# Changes to a minibinder against an ApeA N-terminal domain-containing protein

The target was an ApeA N-terminal domain-containing protein from Actinomycetes.

Target sequence, possibly a single domain: MDIDNDVAGLFRMNPEKSRVHVGPEFARLAASARSASGLSLNEYFDLAEALYTESRKRSAKRTPMVHPGVGLPPRVRDTIKREIPEKPGEDPIDIRWDTFADELLFRVDRDQRTLWLNKRYRKMLLGGKHGGLNDLPLLKSLLYLLVSNVFEGNHLGPKDKDNIALWQTILTAAARAERQ

Starting minibinder sequence: SLRRLMVEIAAHRFGDEYPEERERLQRAADEGDREALLAAIEAGIEEADEDGDYQLRGILVLLRYVVTQ

Predicted starting complex, target first:
């Protein structure tokens, strides 16, 4: 799997100010991705970073994670099981493709315990490779690592919603930019 | 590339809690120094392991895999 070099350019952060380094295409996407509160993409990134960091501080005390189920190759699942303690009492998170009405890259479905990926991006991301139940293991593993904590608990809180929105905005923009 | 995307994700995940690791990773990637990049990744893995930050550790392990392809 290879996500376009343009994606990397979209995400480069300014080291002195911890800001995303932006190109023209990213600037257009940022302008269109304003939240209902009127925040720009940069302001949204800063807000979500603060909320993400606060959430991470609470989990930094050796917190186990819900493990992945269907959607990743057995070798990847086994590696995760060895490296990451399993959260007891939680069913696994499946990773599957679905048809979406919108352009979002992924959707978190806590009821079905499934991370849904938007099928519209599948052919492009495969880059000519054959698809399958366990395709795109690097992308799926990355998404799992970024969002697995939002499947925990009884309901999705405001911080979890903001974290999902952050990664959704960045990664959807990256997937769209892949078209050049 | 996937390598560059993951470097930027890891740098963002380091955030303000791992400022030296963030700067080191970004510098190594910007300079194109593969040995420095791997050293920065390994240092980050050690810090995440000490803190029990399993998500950060996992992201860095994935980045190490991508860099060593």
């Amino acid at each position: 799997m290879d996500i376009d070099n343009d994606v990397a350019g979209l995400f480069r952060m300014n080291p002195e100010k911890s800001r995303v380094h932006v190109g023209p295409e990213f600037a257009r996407l940022a302008a269109s991705a304003r939240s209902a509160s009127g925040l720009s993409l940069n302001e949204y990134f800063d807000l979500a970073e603060a909320l993400y960091t606060e959430s991470r501080k609470r989990s930094a005390k050796r917190t186990p994670m819900v493990h992945p189920g269907v959607g990743l190759p057995p070798r990847v699942r086994d590696t995760i099981k060895r490296e990451i303690p399993e959260k007891p009492g939680e069913d696994p998170i499946d990773i599957r493709w679905d048809t979406f009405a919108d352009e979002l890259l992924f959707r978190v479905d806590r009821d079905q315990r499934t991370l849904w990926l938007n099928k519209r991006y599948r052919k492009m991301l495969l880059g000519g490779k054959h698809g399958g139940l366990n395709d795109l293991p690097l992308l799926k593993s990355l998404l799992y690592l970024l969002v697995s904590n939002v499947f925990e608990g009884n309901h999705l809180g405001p911080k979890d919603k903001d974290n999902i929105a952050l990664w959704q905005t960045i990664l959807t923009a990256a997937a769209r930019a892949e078209r050049q | 590339s996937l390598r560059r995307l993951m470097v930027e994700i890891a740098a963002h995940r380091f955030g303000d809690e791992y400022p030296e690791e963030r700067e080191r990773l970004q510098r190594a990637a910007d300079e194109g120094d593969r040995e420095a990049l791997l050293a920065a990744i390994e240092a980050g893995i050690e810090e995440a392991d000490e803190d029990g930050d399993y998500q950060l550790r996992g992201i860095l392990v994935l980045l190490r895999y991508v860099v060593t392809q």

All structures and binding outcomes described here were predicted computationally, and none was measured.

## Trial 1: R57N

R57N was inferior to the starting design by the score. It replaced a long, positively charged side chain in the binder's fourth helix with a short, neutral amide. Neither sequence could be placed reliably on the target, so contacts could not explain the difference. The starting sequence remained the working design.

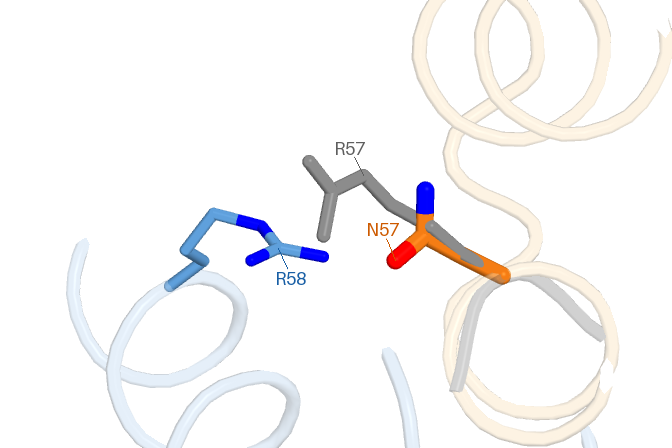
R57N near target Arg58, with the old binder laid onto the new pose, the old side chain in gray, the new one in orange and target residues in blue. Each close-up shows one of several predicted models, with close polar atoms joined by dashes; the text goes by what most predictions agree on, which may be fewer bonds.

## Trial 2: H12F

With H12F, the modelled interface improved. The binder, previously without a dependable pose, now settled with Phe12 of its first helix against target Phe11, Leu166 and Trp167. A nonpolar ring probably suited these hydrophobic neighbors better than the polar imidazole of histidine. This variant became the working design.

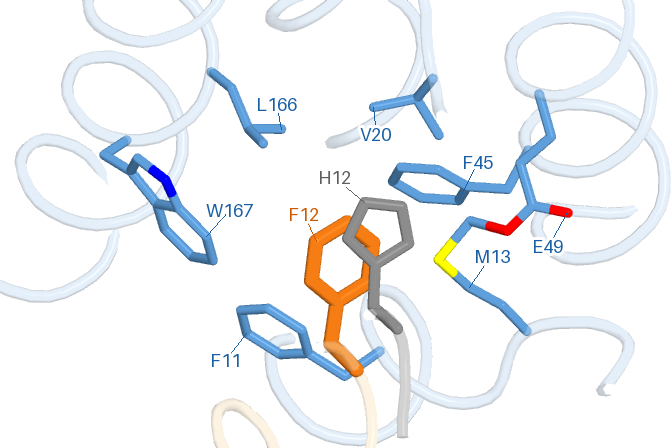
H12F with target residues including Phe11, Phe45, Leu166 and Trp167.

## Trial 3: I9V

I9V was predicted to destabilize the complex greatly. In the binder's first helix, Ile9 had rested against target Phe11, Leu142 and Trp167, whereas the valine variant had no well-defined pose. Valine is shorter by one carbon and may have left this hydrophobic site underfilled. Ile9 was kept.

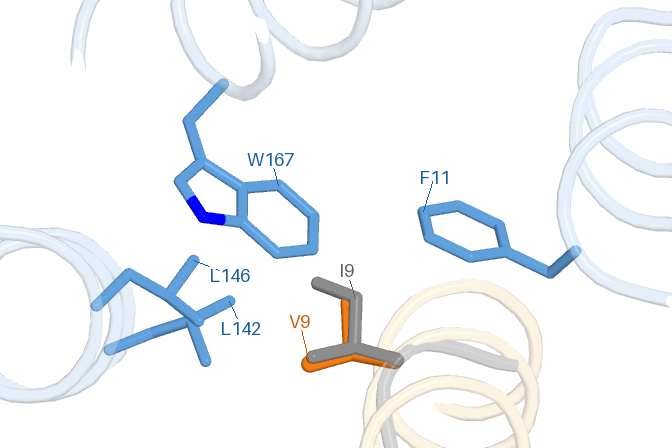
I9V laid onto the earlier pose, with target Phe11, Leu142, Leu146 and Trp167.

## Trial 4: D51K

The modelled interface deteriorated with D51K. Asp51, in the binder's third helix, had formed a salt bridge with target Lys61, while the lysine replacing it found no lasting partner. Reversing the charge removed an attraction to this basic target loop, which plausibly accounted for the result. The change was discarded.

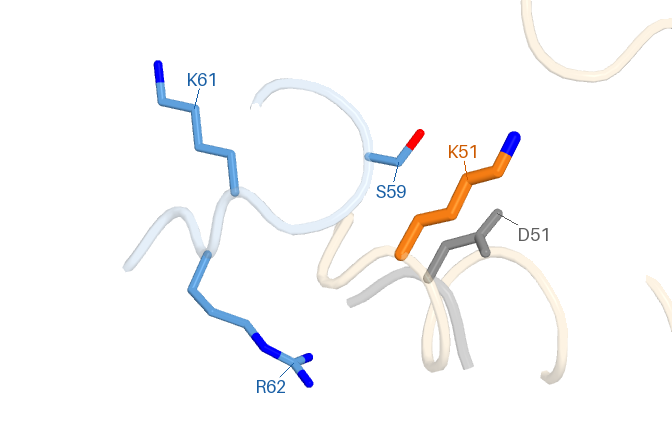
D51K with target Ser59, Lys61 and Arg62.

## Trial 5: E17K

By the score, E17K was far inferior to the working design. Glu17, in the loop after the binder's first helix, had also paired with target Lys61. With lysine in its place, the binder's position became uncertain. The lost salt bridge, perhaps compounded by repulsion from the basic loop, offered a likely explanation. Glu17 was retained.

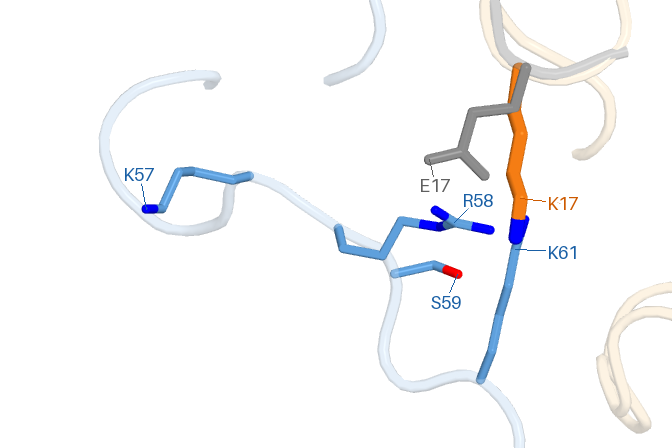
E17K laid onto the earlier pose, with target Lys57, Arg58, Ser59 and Lys61.

## Trial 6: D53W/Q55M

The paired changes D53W/Q55M caused a large deterioration of the modelled interface. Binder Asp53, in a loop, had only grazed target Lys61. Gln55, in the fourth helix, had lain against target Leu145 and hydrogen-bonded to its backbone. The variant had no reliable pose. Methionine could not reproduce that hydrogen bond, and tryptophan exchanged a negative charge for bulk, but their effects could not be separated. Neither change was kept.

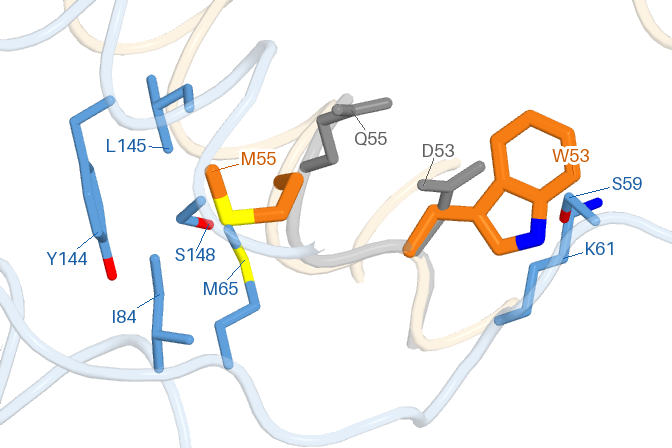
D53W/Q55M laid onto the earlier pose, with target residues including Lys61, Met65, Ile84 and Leu145.

## Trial 7: E17H

E17H was predicted to destabilize the complex. The salt bridge from binder Glu17 to target Lys61 again gave way to an uncertain pose. Histidine is mostly neutral, and its smaller penalty relative to lysine was consistent with removing a useful negative charge without reversing it. The working design was unchanged.

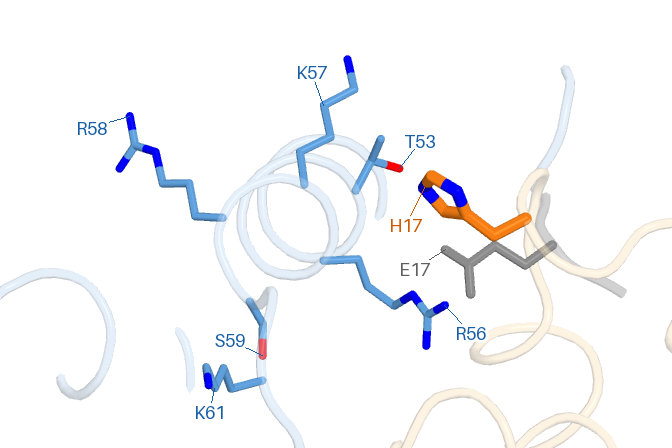
E17H with target residues including Arg56, Lys57, Arg58 and Lys61.

## Trial 8: I9Y

The I9Y variant was markedly inferior by the score. Binder Ile9 had fitted among target Phe11, Leu142 and Trp167, but tyrosine left the complex without a convincing arrangement. Together with the valine result, this suggested a site sensitive to size and shape, suited to neither a shorter branch nor a large, hydroxyl-bearing ring. Isoleucine stayed.

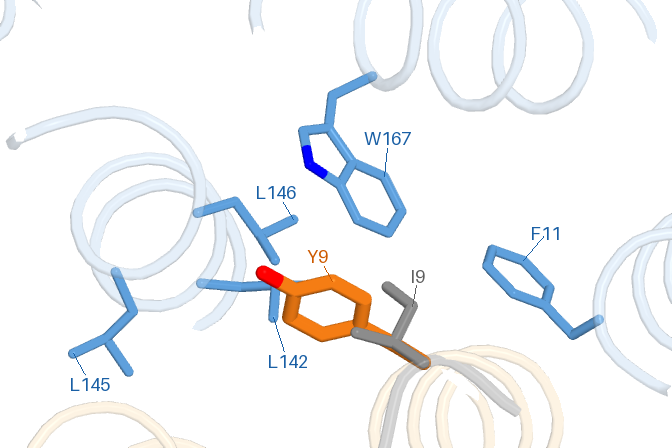
I9Y laid onto the earlier pose, with target Phe11, Leu142, Leu145, Leu146 and Trp167.

## Trial 9: R22Y

After R22Y, the modelled interface deteriorated sharply. Arg22, in the binder's second helix, had made no persistent contact with the target, yet the tyrosine variant could not be positioned with confidence. The contacts did not explain this result, and the change was dropped.

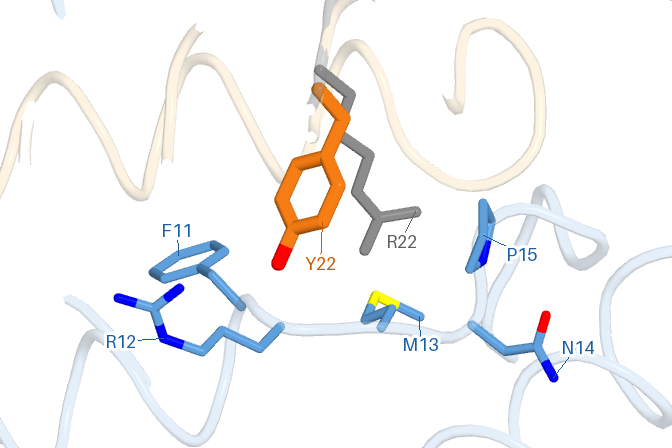
R22Y laid onto the earlier pose, with target Phe11, Arg12, Met13, Asn14 and Pro15.

## Trial 10: R13Q/R57K

R13Q/R57K was predicted to stabilize the complex substantially. In the binder's first helix, Arg13 had lain against target Trp167, whereas Gln13 lay against Leu146. Lys57 preserved the salt bridge that Arg57 had made with target Glu83, and also packed against that residue and hydrogen-bonded to its backbone.

Elsewhere, binder Leu5 and Ile9 gained contact with target Phe45, and binder Phe12 reached target Arg56, although Gln55 stopped packing against target Leu145. The slimmer side chains may have let both helices seat better, but neither change could be credited alone. Both entered the working design.

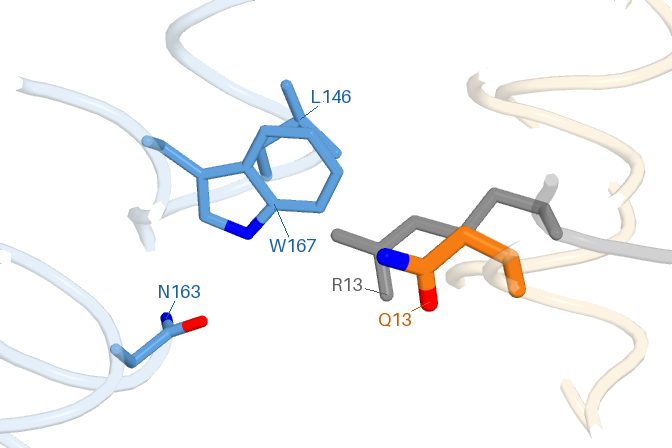
The R13Q change of the pair, with target Leu146, Asn163 and Trp167.

## Trial 11: K57H

Relative to the new working design, K57H was far inferior by the score. Binder Lys57 had engaged both the side chain and the backbone of target Glu83, while histidine made no consistent contact. The binder moved, and its Glu17 lost a salt bridge with target Arg58. As with asparagine earlier, the replacement probably lacked the reach and positive charge suited to this position. Lys57 was retained.

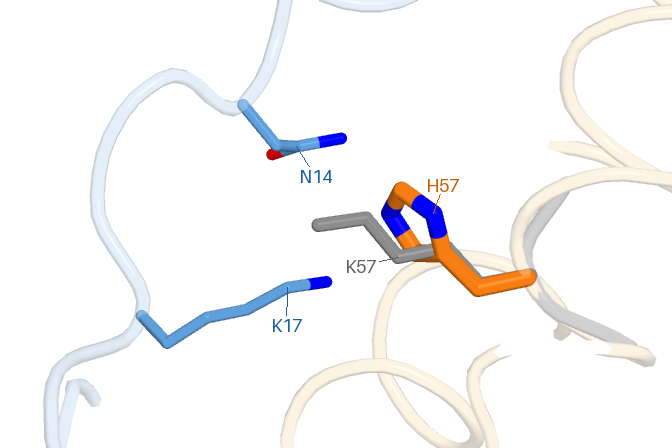
K57H with the old binder laid onto the new pose, showing target Asn14 and Lys17.

## Trial 12: F12V

F12V made the modelled interface deteriorate. Binder Phe12 had by now spanned target Phe45, Ala48, Glu49, Arg56, Leu166 and Trp167, of which valine reached only Glu49 and Trp167. In the altered pose, binder Ile59 met target Leu146, but the Glu17 salt bridge to target Arg58 and the packing of Asp51 against target Lys61 disappeared. Valine seemed too small for the site and was not adopted.

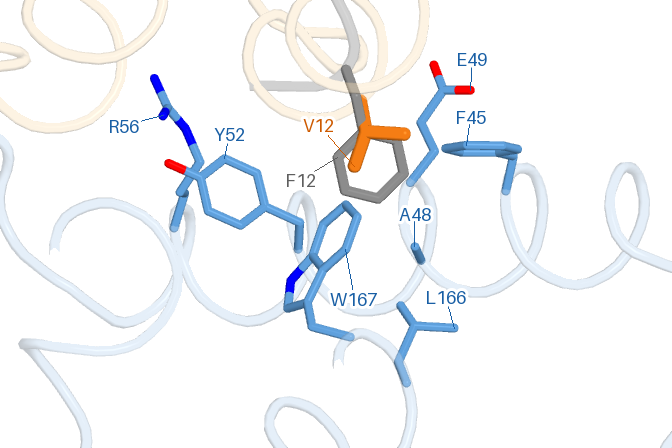
F12V with target residues including Phe45, Glu49, Leu166 and Trp167.

## Trial 13: Q55W

A large destabilization of the complex was predicted for Q55W. Binder Gln55 had hydrogen-bonded to the backbone of target Leu145 and Leu146. Tryptophan instead touched target Thr63, Met65, Leu145 and Asn149 and hydrogen-bonded to Ser148.

The binder shifted, bringing its Leu5 to target Phe11 and its Ile59 to target Leu146. However, Leu5 and Ile9 both left target Phe45, and Ile9 also left Leu146. The bulky ring apparently won local contacts at the expense of the first helix's fit. Gln55 was kept.

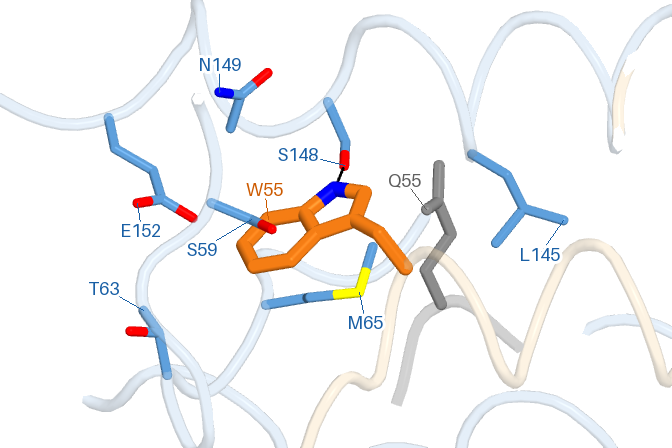
Q55W with target residues including Thr63, Met65, Leu145, Ser148 and Asn149.

## Trial 14: F12Y

The modelled interface deteriorated severely with F12Y. Of the target residues surrounding binder Phe12, tyrosine retained only Leu166 and Trp167. The pose changed, with binder Glu17 meeting target Arg56 while Leu5, Glu8 and Ile9 all separated from target Phe45. The added hydroxyl may have been too bulky or too polar for the site, the latter reading agreeing with the earlier preference for phenylalanine over histidine. Phe12 remained.

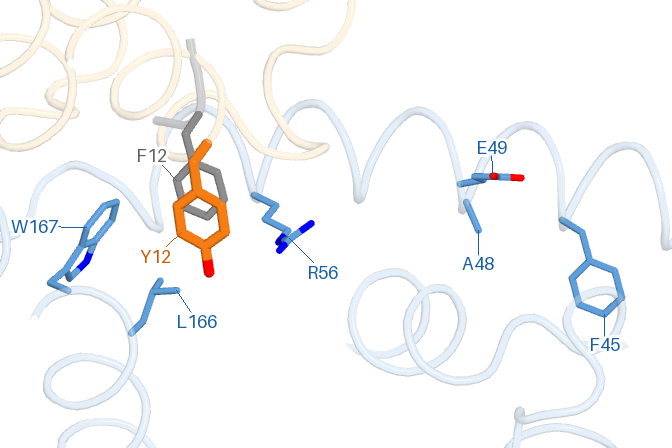
F12Y with target Phe45, Ala48, Glu49, Arg56, Leu166 and Trp167.

## Trial 15: G15D

G15D proved inferior by the score. Gly15, in the loop after the binder's first helix, had only brushed target Arg56. Aspartate hydrogen-bonded to target Ser18 in a displaced pose, where binder Phe12 met target Val20, and binder Asp30 and Arg4 both approached target Arg12, the former pairing with it and the latter bringing a like charge. Binder Leu5, Glu8 and Ile9 lost target Phe45. Glycine's small size or backbone freedom may have supported the earlier arrangement, and it was retained.

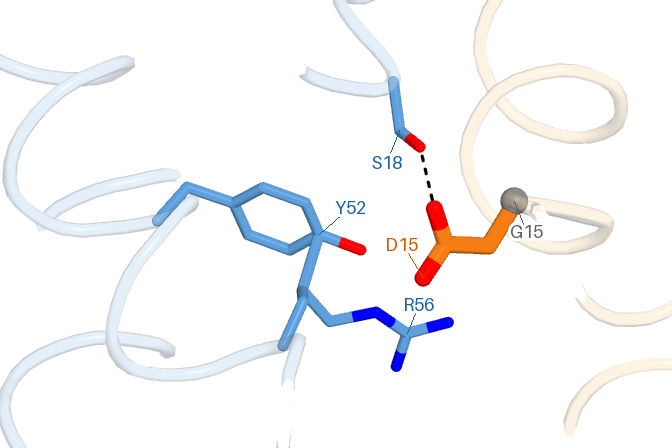
G15D with the old binder laid onto the new pose, showing target Ser18, Tyr52 and Arg56.

## Trial 16: R22N

The R22N change was predicted to destabilize the complex. In this working design, binder Arg22 formed a salt bridge with target Glu49, despite lying near the similarly charged target Arg56. Asparagine held no contact. As the binder moved, Leu5 gained target Phe11, but Leu5, Glu8 and Ile9 again lost Phe45. The salt bridge may have helped hold this pose, though it could not explain the earlier tyrosine result, when Arg22 had no partner. Arginine was kept.

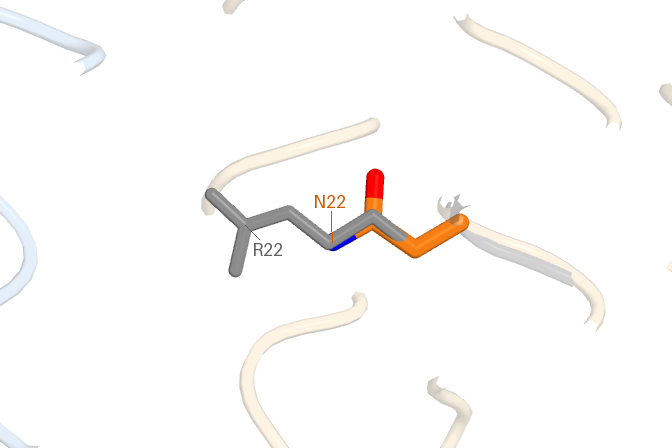
R22N with the old binder laid onto the new pose and no target residue close enough to be drawn.

## Trial 17: V61M

V61M improved the modelled interface. Val61, in the binder's fourth helix, had made no sustained contact, whereas methionine packed against target Glu83. Binder Ile59 also gained target Leu146, while Tyr65 lost target Leu138. The longer, flexible side chain probably bridged a gap that valine could not, reaching the residue already engaged by binder Lys57. The change was carried forward.

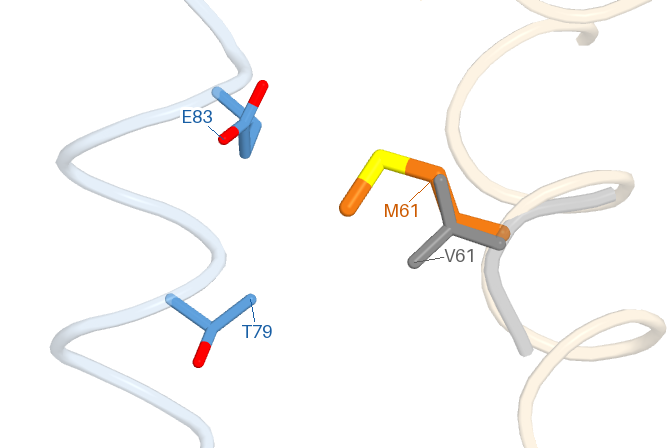
V61M with target Thr79 and Glu83.

## The resulting design

The best design overall carried H12F/R13Q/R57K/V61M. It was far superior to the starting sequence by the score, and its interface was predicted with confidence.

Final sequence: SLRRLMVEIAAFQFGDEYPEERERLQRAADEGDREALLAAIEAGIEEADEDGDYQLKGILMLLRYVVTQ

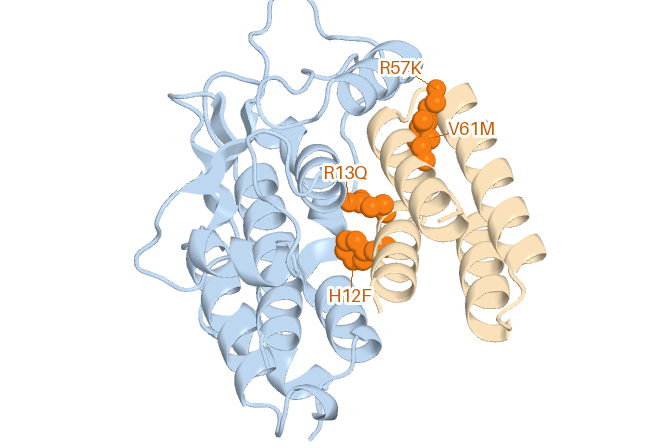
The whole final complex, with the target in pale blue, the binder in pale orange and side chains differing from the start as orange spheres.

## What the predictions favored

The predictions favored closely fitted nonpolar side chains on the binder's first helix. Ile9 lay against target Phe45, Leu142, Leu146 and Trp167, and Phe12 extended from Phe45 to Leu166 and Trp167. Smaller or more polar replacements were inferior at both positions. Binder Leu5 and Glu8 also covered target Phe45, and loss of this packing recurred among inferior variants.

On the fourth helix, the preferred residues were Gln55, hydrogen-bonded to the backbone of target Leu145 and Leu146, and Lys57 and Met61, which engaged target Glu83 through charge and packing. Lys57 was adopted together with Gln13, whose separate contribution remained unknown. Binder Tyr54, Ile59 and Leu62 supplied further packing but were never varied.

Around this core, the predictions favored acidic residues at binder positions 17 and 51 opposite target Lys61, glycine at 15, and arginine at 22 near target Glu49. They argued against removing or reversing these charges, placing a short neutral residue at 57, or adding bulk at 55, where new local contacts came with poorer seating of the first helix.